A nanobody against a thioredoxin domain

How can a protein grip a surface that mixes greasy side chains, charges and backbone groups? Burying the greasy parts is favorable, but polar groups that give up water need new partners. The target, a thioredoxin domain-containing protein from Paracoccaceae, poses this problem across a strand, a loop and a helix.

Target sequence: MDYVKMTCLKCGQGNRAPKDKMNDAPKCANCGQGLMSDKALDVTPQLLDKAKGLDDTLLVVDFWAPWCGPCRAMAPEFNKAAQALKGKARLVKLNTEQYQAD

Starting nanobody: QVQLQESGGGLVQAGGSLRLSCAASGRGFIILAMGWFRKAPGKEREFVAAIGWSGGNTYYADSVKGRFAFSRDNAKNTVYLQMNSLKPEDTAVYYCVARAMTREGNMLVIGILYWGQGTQVTVSS

Here is the predicted structure of the unmutated complex.
């Protein structure tokens, strides 16, 4: 049985899900949050670091800022990509003005 | 990796027009958005305009709406900023910017912005 490792993007719990059930809305064992999303989710630097180190699935990270007009211009396309890649990749975003070290 | 080259700046009288161009070059990236910022002496950098690469969503700063028009040539990775009805207040160095996606290990990363070297626009009274 092939498993994929995924960090819960709400609570940070490491999870394992069977590869053939990635489209069956797998949920976090700790908090119950769905592990896959059709929307780009906000993350903290700590959560991102854990996911980078733990996850077997592809992570697409948008480092953005409120002053960034091109970030705003891209946002609708990023959300459409999250929908199209549900089950294959997780799309996340990180507000660099909120987390200066990143 | 991403290199941006601006052109089209210069000196123009108030009420006049200029067209700025910016071409993106390099390897290992996909352009997702391009735009312009400007920096006048004694002021902070100011957002001017941006366009999303795939969906074509545009944004303009209020100070330039109706006077500036953005366009792009996806085949050449080039954007154009048509600047009409120019005012002395538009005097600044104009910087082309881009958002690009690159691969970093098991992640795809979109950094905040890549910046060009800037082109001077001077609007005289």
């Amino acid at each position: 049985m092939d498993y994929v490792k995924m960090t819960c993007l709400k609570c940070g719990q490491g999870n394992r899900a069977p590869k053939d059930k990635m489209n069956d809305a797998p949920k976090c064992a700790n908090c119950g949050q769905g592990l896959m999303s059709d929307k780009a989710l906000d993350v903290t630097p700590q959560l991102l670091d854990k996911a980078k180190g733990l996850d077997d699935t592809l992570l697409v990270v948008d480092f953005w800022a409120p002053w960034c007009g091109p970030c705003r211009a891209m946002a609708p396309e990023f959300n459409k990509a999250a929908q199209a890649l549900k089950g294959k990749a997780r799309l996340v975003k990180l507000n660099t003005e909120q987390y200066q070290a990143d | 990796q991403v290199q941006l080259q601006e052109s089209g700046g210069g000196l123009v009288q108030a009420g006049g027009s200029l067209r700025l161009s910016c071409a993106a070059s390099g390897r290992g990236f996909i352009i997702l958005a391009m735009g312009w910022f400007r920096k006048a002496p004694g002021k902070e950098r100011e957002f001017v305009a941006a366009i999303g690469w795939s969906g074509g969503n545009t944004y303009y700063a209020d100070s330039v709406k109706g006077r500036f028009a953005f366009s792009r040539d996806n085949a050449k990775n080039t954007v154009y900023l048509q600047m009409n009805s120019l005012k002395p207040e538009d005097t600044a160095v104009y910087y082309c910017v881009a958002r690009a996606m690159t691969r970093e290990g098991n992640m795809l990363v979109i950094g905040i912005l890549y910046w060009g070297q800037g082109t001077q626009v001077t609007v005289s009274s």

Structures and outcomes here are all computed, with each effect inferred by comparing modelled interfaces rather than measured. Numbering runs sequentially along each chain, without an antibody scheme, and CDR1, CDR2 and CDR3 are the binder's variable loops. Every mutant is made from, and compared with, the parent sequence, meaning the best design so far.

1. Problem: Does Gly111Arg in CDR3 compromise predicted binding? Solution: No, it improves it, and the edit is kept. Like the glycine, the arginine only grazes target Phe63. Binder Ile112 gains target Trp64, while binder Tyr59 loses target Arg72. These contacts hardly explain the gain, though replacing a flexible glycine may steady the loop.

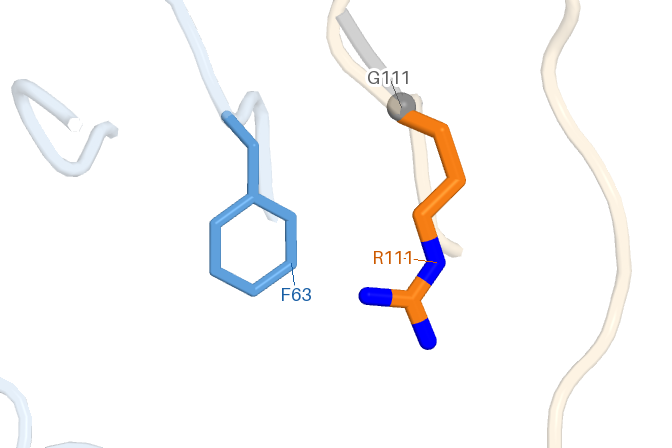
Gly111Arg beside target Phe63, with the old side chain gray, the new one orange and target residues blue. Only one of the repeated predictions is pictured each time, with dashes for its possible hydrogen bonds; the description keeps to bonds found in a majority of the models.

2. Problem: Weaker or stronger: the binder with Ala33Gly in CDR1 and Leu108Val and Ile110Leu in CDR3? Solution: Far weaker, by prediction. Binder positions 108 and 110 keep their backbone hydrogen bonds to the target strand, but Leu110 loses target Met74 and Gly33 loses target Pro70. Thinner hydrophobic packing may be responsible, though no single edit can be blamed.

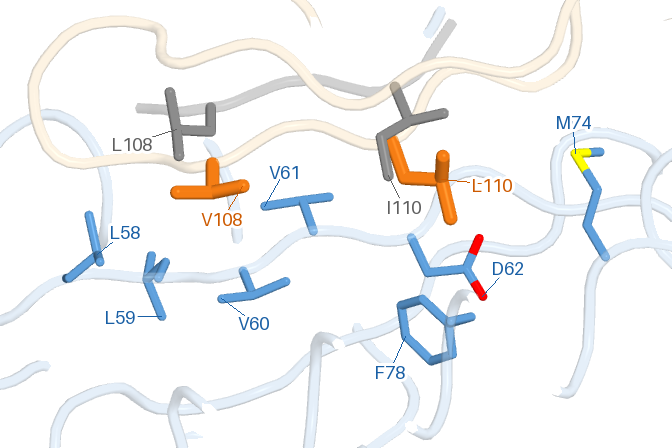
Ile110Leu and Leu108Val with target Leu58 through Asp62, Met74 and Phe78.

3. Problem: Is the CDR3 mutant Arg99Gln worth synthesizing for tighter binding? Solution: No, it is predicted to bind far worse. Binder Arg99 forms a salt bridge with target Asp62, hydrogen-bonds to the target's Phe63 backbone and lies against its Pro70, Cys71 and Met74. With glutamine, no reliable binding arrangement emerges. A shorter, neutral side chain presumably cannot replace that combination of reach and charge.

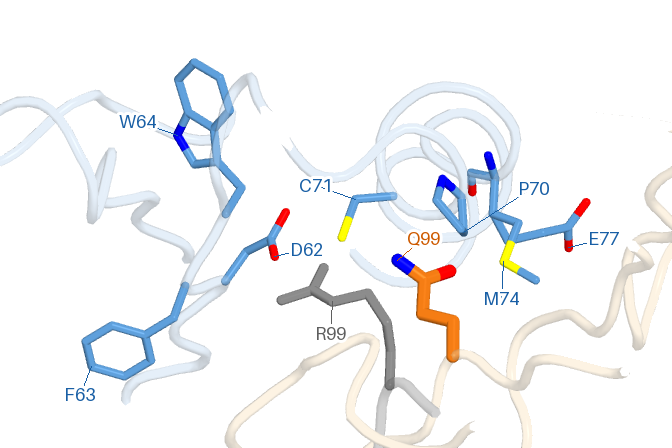
Arg99Gln with target Asp62, Phe63, Pro70, Cys71 and Met74.

4. Problem: Do Leu32Val in CDR1 and Met101Leu and Ile112Pro in CDR3 compromise predicted binding? Solution: No, they improve it, and all are carried forward. Binder Val32 still meets target Met74, and position 101 still skims target Val60. Binder Pro112 keeps target Phe63 but gives up Trp64, Trp67 and Cys68, so the contacts offer little explanation. Proline may stiffen the loop, but its contribution is not isolated.

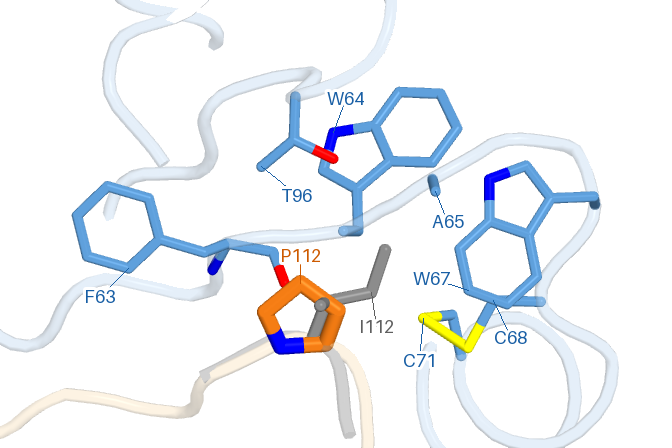
Ile112Pro with target Phe63, Trp64, Trp67 and Cys68.

5. Problem: Weaker or stronger: the binder with Gly35Asn in CDR1 and Asn106Lys and Val109Pro in CDR3? Solution: Much weaker in the model. Binder position 106 trades a hydrogen bond to the target's Lys52 backbone for bonds to its Asp56 and Leu59 backbone, and Pro109 retains target Phe63. Binder Asn35 presses on target Pro70, while binder Ala33, Phe37 and Phe47 lose target Pro70, Trp67 and Gly69, respectively. Crowding is one possible cause.

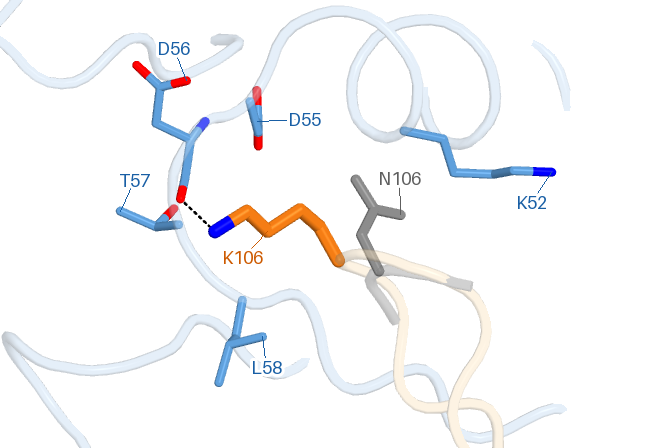
Asn106Lys with target Lys52, Asp55 and Asp56.

6. Problem: Is a mutant with Gly52Asp and Tyr59Lys in CDR2 and Leu101Lys in CDR3 worth synthesizing? Solution: No, its predicted binding is far worse. Binder Tyr59 rests on target Arg72 and Ala73, whereas lysine only brushes Ala73, and binder Asp52 and Lys101 find no stable partners. The nanobody shifts, losing contacts with target Met74, Pro70 and Trp67. The new charges may be costly to bury, and the target's arginine could repel Lys59.

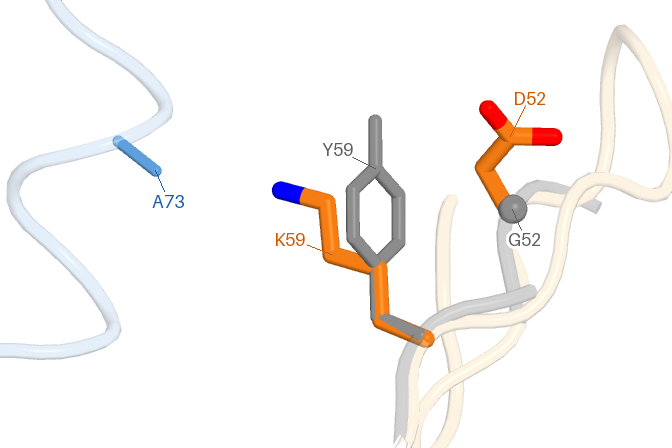
Tyr59Lys and Gly52Asp near target Ala73, with the parent overlaid on the mutant's pose.

7. Problem: Do Ser54Arg and Tyr59Met in CDR2 and Pro112Leu in CDR3 compromise predicted binding? Solution: No, they strengthen it, and this becomes the parent sequence. Binder Leu112 exchanges proline's contact with target Phe63 for Trp64, Ala65, Trp67 and Cys68. Binder Met59 preserves tyrosine's contacts, while positions 54 and 55 lose their hydrogen bonds to target Glu77. Broader hydrophobic packing plausibly outweighs that loss, though the edits share the credit.

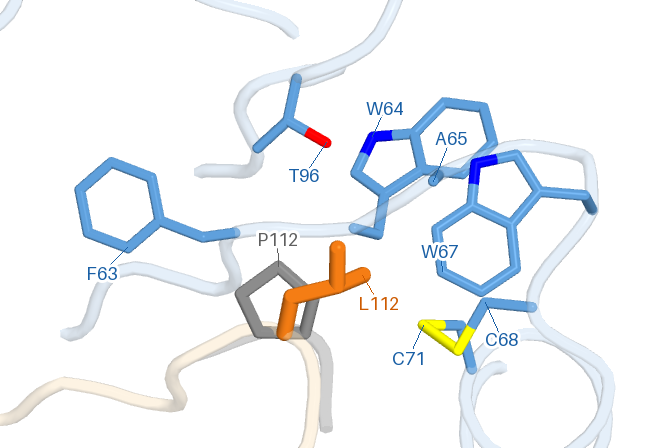
Pro112Leu with target Phe63, Trp64, Ala65, Trp67 and Cys68.

8. Problem: Weaker or stronger: the binder with Asn57Asp in CDR2? Solution: Neither, as predicted binding is about the same, so the parent sequence stays. Binder Asn57 hydrogen-bonds to the backbone of target Ala73, while aspartate, lacking the amide donor, makes only glancing contact. That bond apparently adds little.

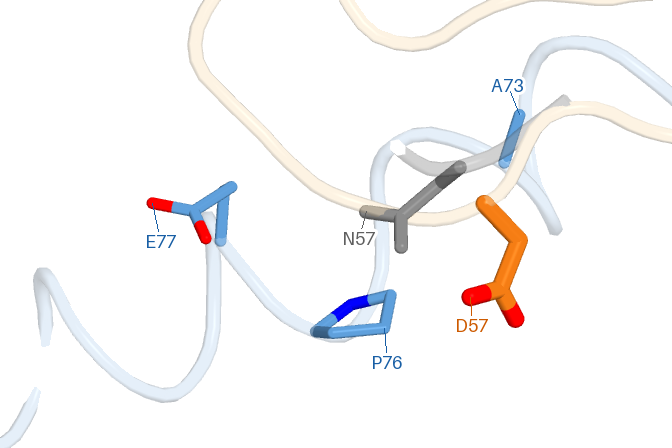
Asn57Asp with target Ala73, Pro76 and Glu77.

9. Problem: Is a mutant with Arg54Asn in CDR2 and Val109Gln and Leu113Thr in CDR3 worth synthesizing? Solution: No, it is expected to bind much worse. Binder Leu113 covers target Trp67, Cys68 and Pro70, but threonine scarcely reaches the first two and misses the proline. Binder Gln109 keeps target Phe63, and Asn54 drops arginine's faint contact with target Glu77. The lost hydrophobic cover is a likely, unproven cause.

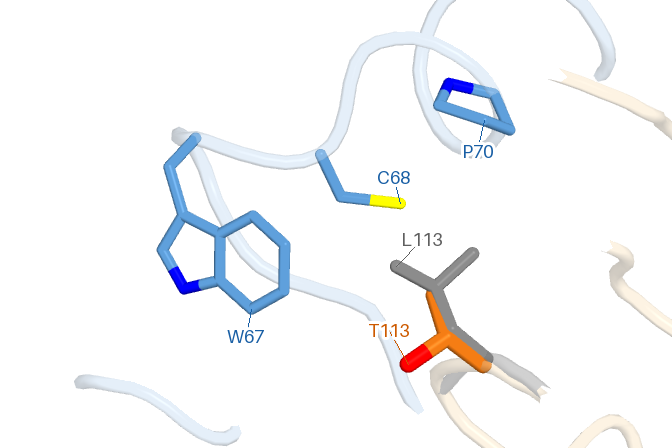
Leu113Thr with target Trp67, Cys68 and Pro70.

10. Problem: Does Leu112Ala in CDR3 compromise predicted binding? Solution: Yes, severely. Leucine's packing against target Trp64, Ala65, Trp67 and Cys68 gives way to light touches on target Phe63, Cys68 and Cys71. Nonpolar bulk seems valuable here. Proline served earlier with little packing, perhaps because it offers a rigidity that alanine lacks.

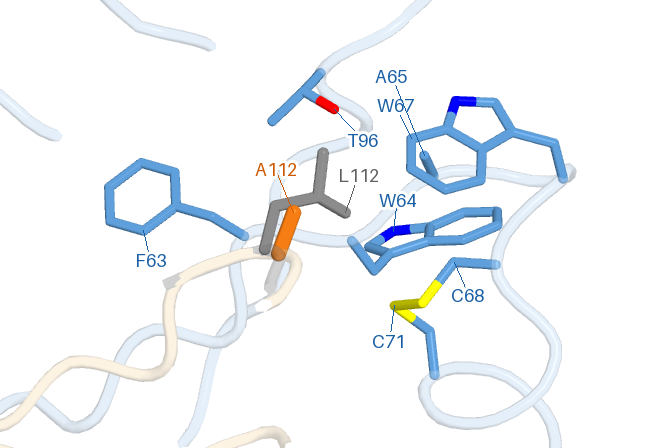
Leu112Ala with target Phe63, Trp64, Ala65, Trp67, Cys68 and Cys71.

11. Problem: Weaker or stronger: the binder with Gly35Tyr in CDR1? Solution: Far weaker, the model predicts. Glycine sits just within reach of target Pro70, whereas tyrosine lies against target Pro70, Cys71 and Met74. The nanobody moves, and binder Val32, Ala33 and Phe37 lose target Met74, Pro70 and Trp67, respectively. As with asparagine, a side chain here seems to take space that the target needs.

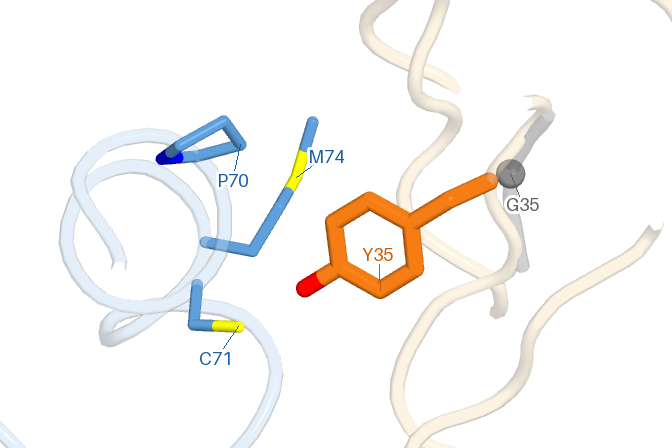
Gly35Tyr with target Pro70, Cys71 and Met74, the parent overlaid on the mutant's pose.

12. Problem: Is a mutant with Ile51Ser and Asn57Arg in CDR2 and Arg99Tyr in CDR3 worth synthesizing? Solution: No, predicted binding is far worse. The parent sequence meets target Ala73 through binder Ile51 and Asn57, and target Asp62 through Arg99, but the mutant cannot be placed with confidence. Tyrosine, like glutamine, cannot form the salt bridge, which may suffice to explain this, although the other edits could contribute.

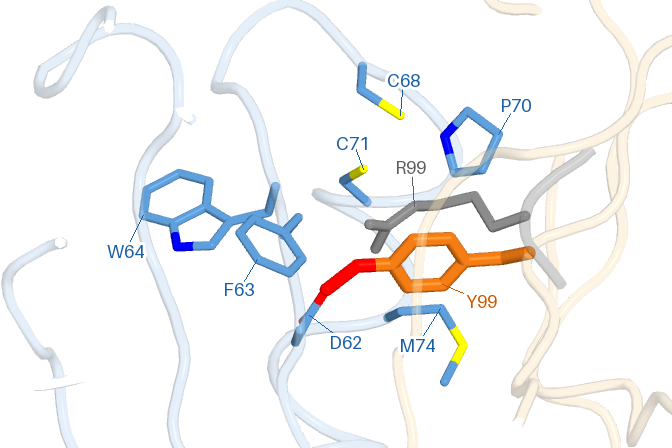
Arg99Tyr with target Asp62, Phe63, Pro70, Cys71 and Met74.

13. Problem: Does Ile110Leu in CDR3, on its own, compromise predicted binding? Solution: Yes, it does. Leucine keeps the backbone bonds to target Val61 and Phe63, still meets target Met74 and Phe78, and adds target Asp62, while binder Phe37 loses target Pro70. The contacts say little, but isoleucine branches nearer the backbone, which favors strand geometry and may fit this space better.

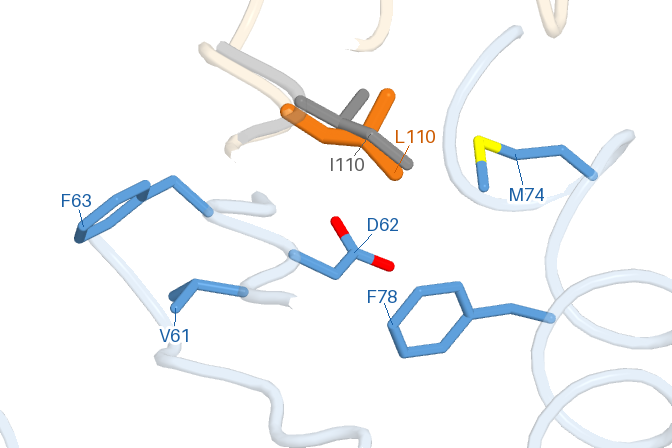
Ile110Leu with target Val61, Asp62, Phe63, Met74 and Phe78.

14. Problem: Weaker or stronger: the binder with Ala50Leu and Ile51Val in CDR2 and Ile110Tyr in CDR3? Solution: Much weaker, by prediction. Binder Tyr110 keeps its backbone bonds but swaps target Met74 for Asp62. Binder Leu50 trades target Gly69 for Met74, which Val51 also grazes, while binder Ala33 and Phe37 lose target Pro70. The larger side chains may spoil a close fit.

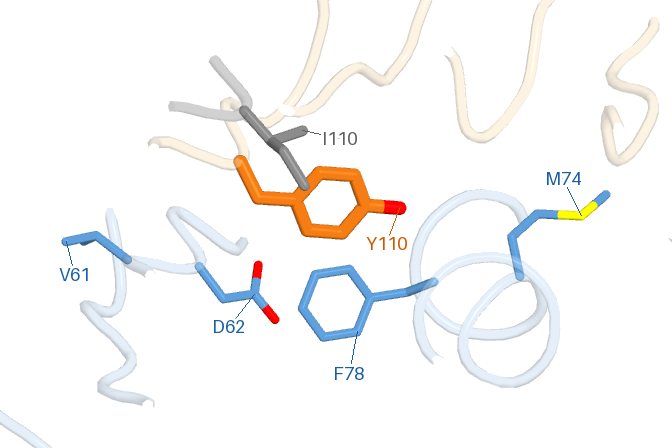
Ile110Tyr with target Val61, Asp62, Met74 and Phe78.

15. Problem: Is a mutant with Asn57Ser in CDR2 and Ile110Thr and Leu112Ser in CDR3 worth synthesizing? Solution: No, it is modelled as binding far worse. Binder Thr110 loses target Met74 and Phe78, and Ser112 holds no lasting contact. The nanobody shifts, with Ser57 bonding to target Lys80 instead of Ala73. Threonine branches like isoleucine, so position 110 probably needs nonpolar bulk too, though the edits cannot be separated.

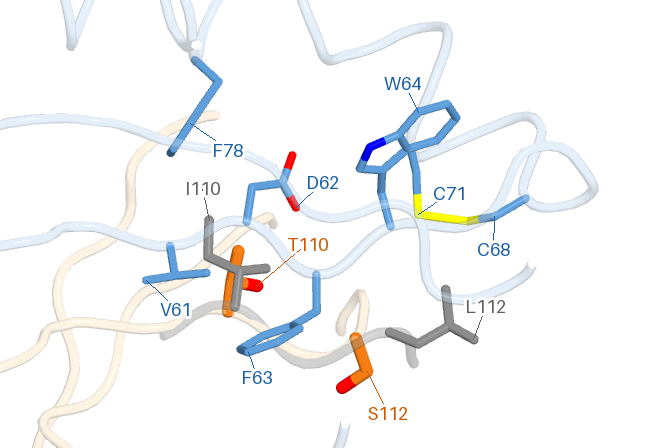
Ile110Thr and Leu112Ser with target Val61 through Trp64, Cys68 and Phe78.

16. Problem: Do Gly35Met in CDR1 and Ala50Phe and Met59Trp in CDR2 compromise predicted binding? Solution: Yes, heavily. Binder Met35 leans on target Pro70, Phe50 leaves target Gly69 and Pro70 for Ala73, and Trp59 loses target Arg72. Binder Ala33, Phe37 and Phe47 lose the same contacts as in the Gly35Asn mutant, again suggesting crowding.

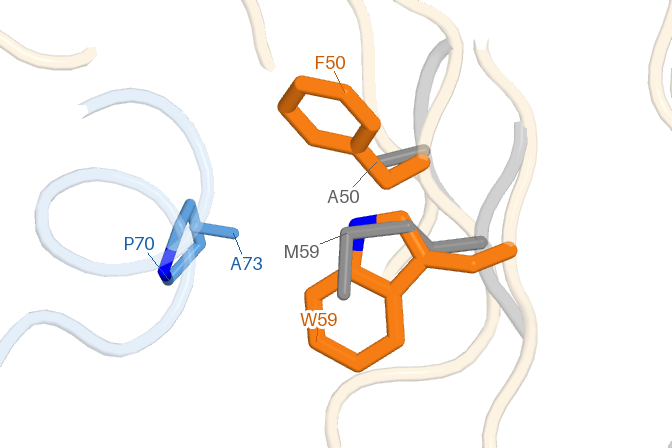
Ala50Phe and Met59Trp with target Pro70 and Ala73, the parent overlaid on the mutant's pose.

The best design is mutant 7, which carries Leu32Val, Ser54Arg, Tyr59Met, Met101Leu, Gly111Arg and Ile112Leu. Its interface is modelled with confidence, and it is predicted to bind far better than the starting nanobody.

Final sequence: QVQLQESGGGLVQAGGSLRLSCAASGRGFIIVAMGWFRKAPGKEREFVAAIGWRGGNTMYADSVKGRFAFSRDNAKNTVYLQMNSLKPEDTAVYYCVARALTREGNMLVIRLLYWGQGTQVTVSS

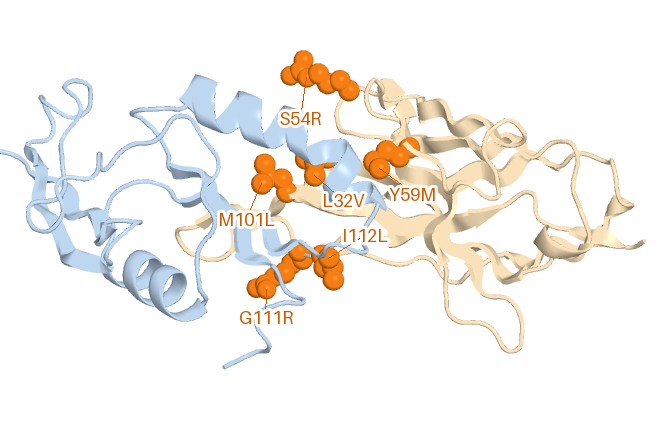
The final complex, target pale blue and binder pale orange, with side chains that differ from the start as orange spheres.

So what does this target want? The predictions favor a CDR3 that pairs with the target strand through the backbone of binder positions 108 and 110, anchored by binder Arg99 reaching target Asp62. They favor isoleucine at 110 against target Met74 and Phe78, leucines at 112 and 113 around target Trp67 and Cys68, and arginine over glycine at 111.

Around target Gly69 and Pro70, they favor small residues, with binder Gly35 and probably Ala33 and Ala50 leaving room for the framework's Phe37 and Phe47 to make contact. The hydrogen bonds from CDR2 look more dispensable. The predictions argue against removing the charge at 99, adding bulk at 35, or putting small or polar side chains at CDR3's hydrophobic contacts.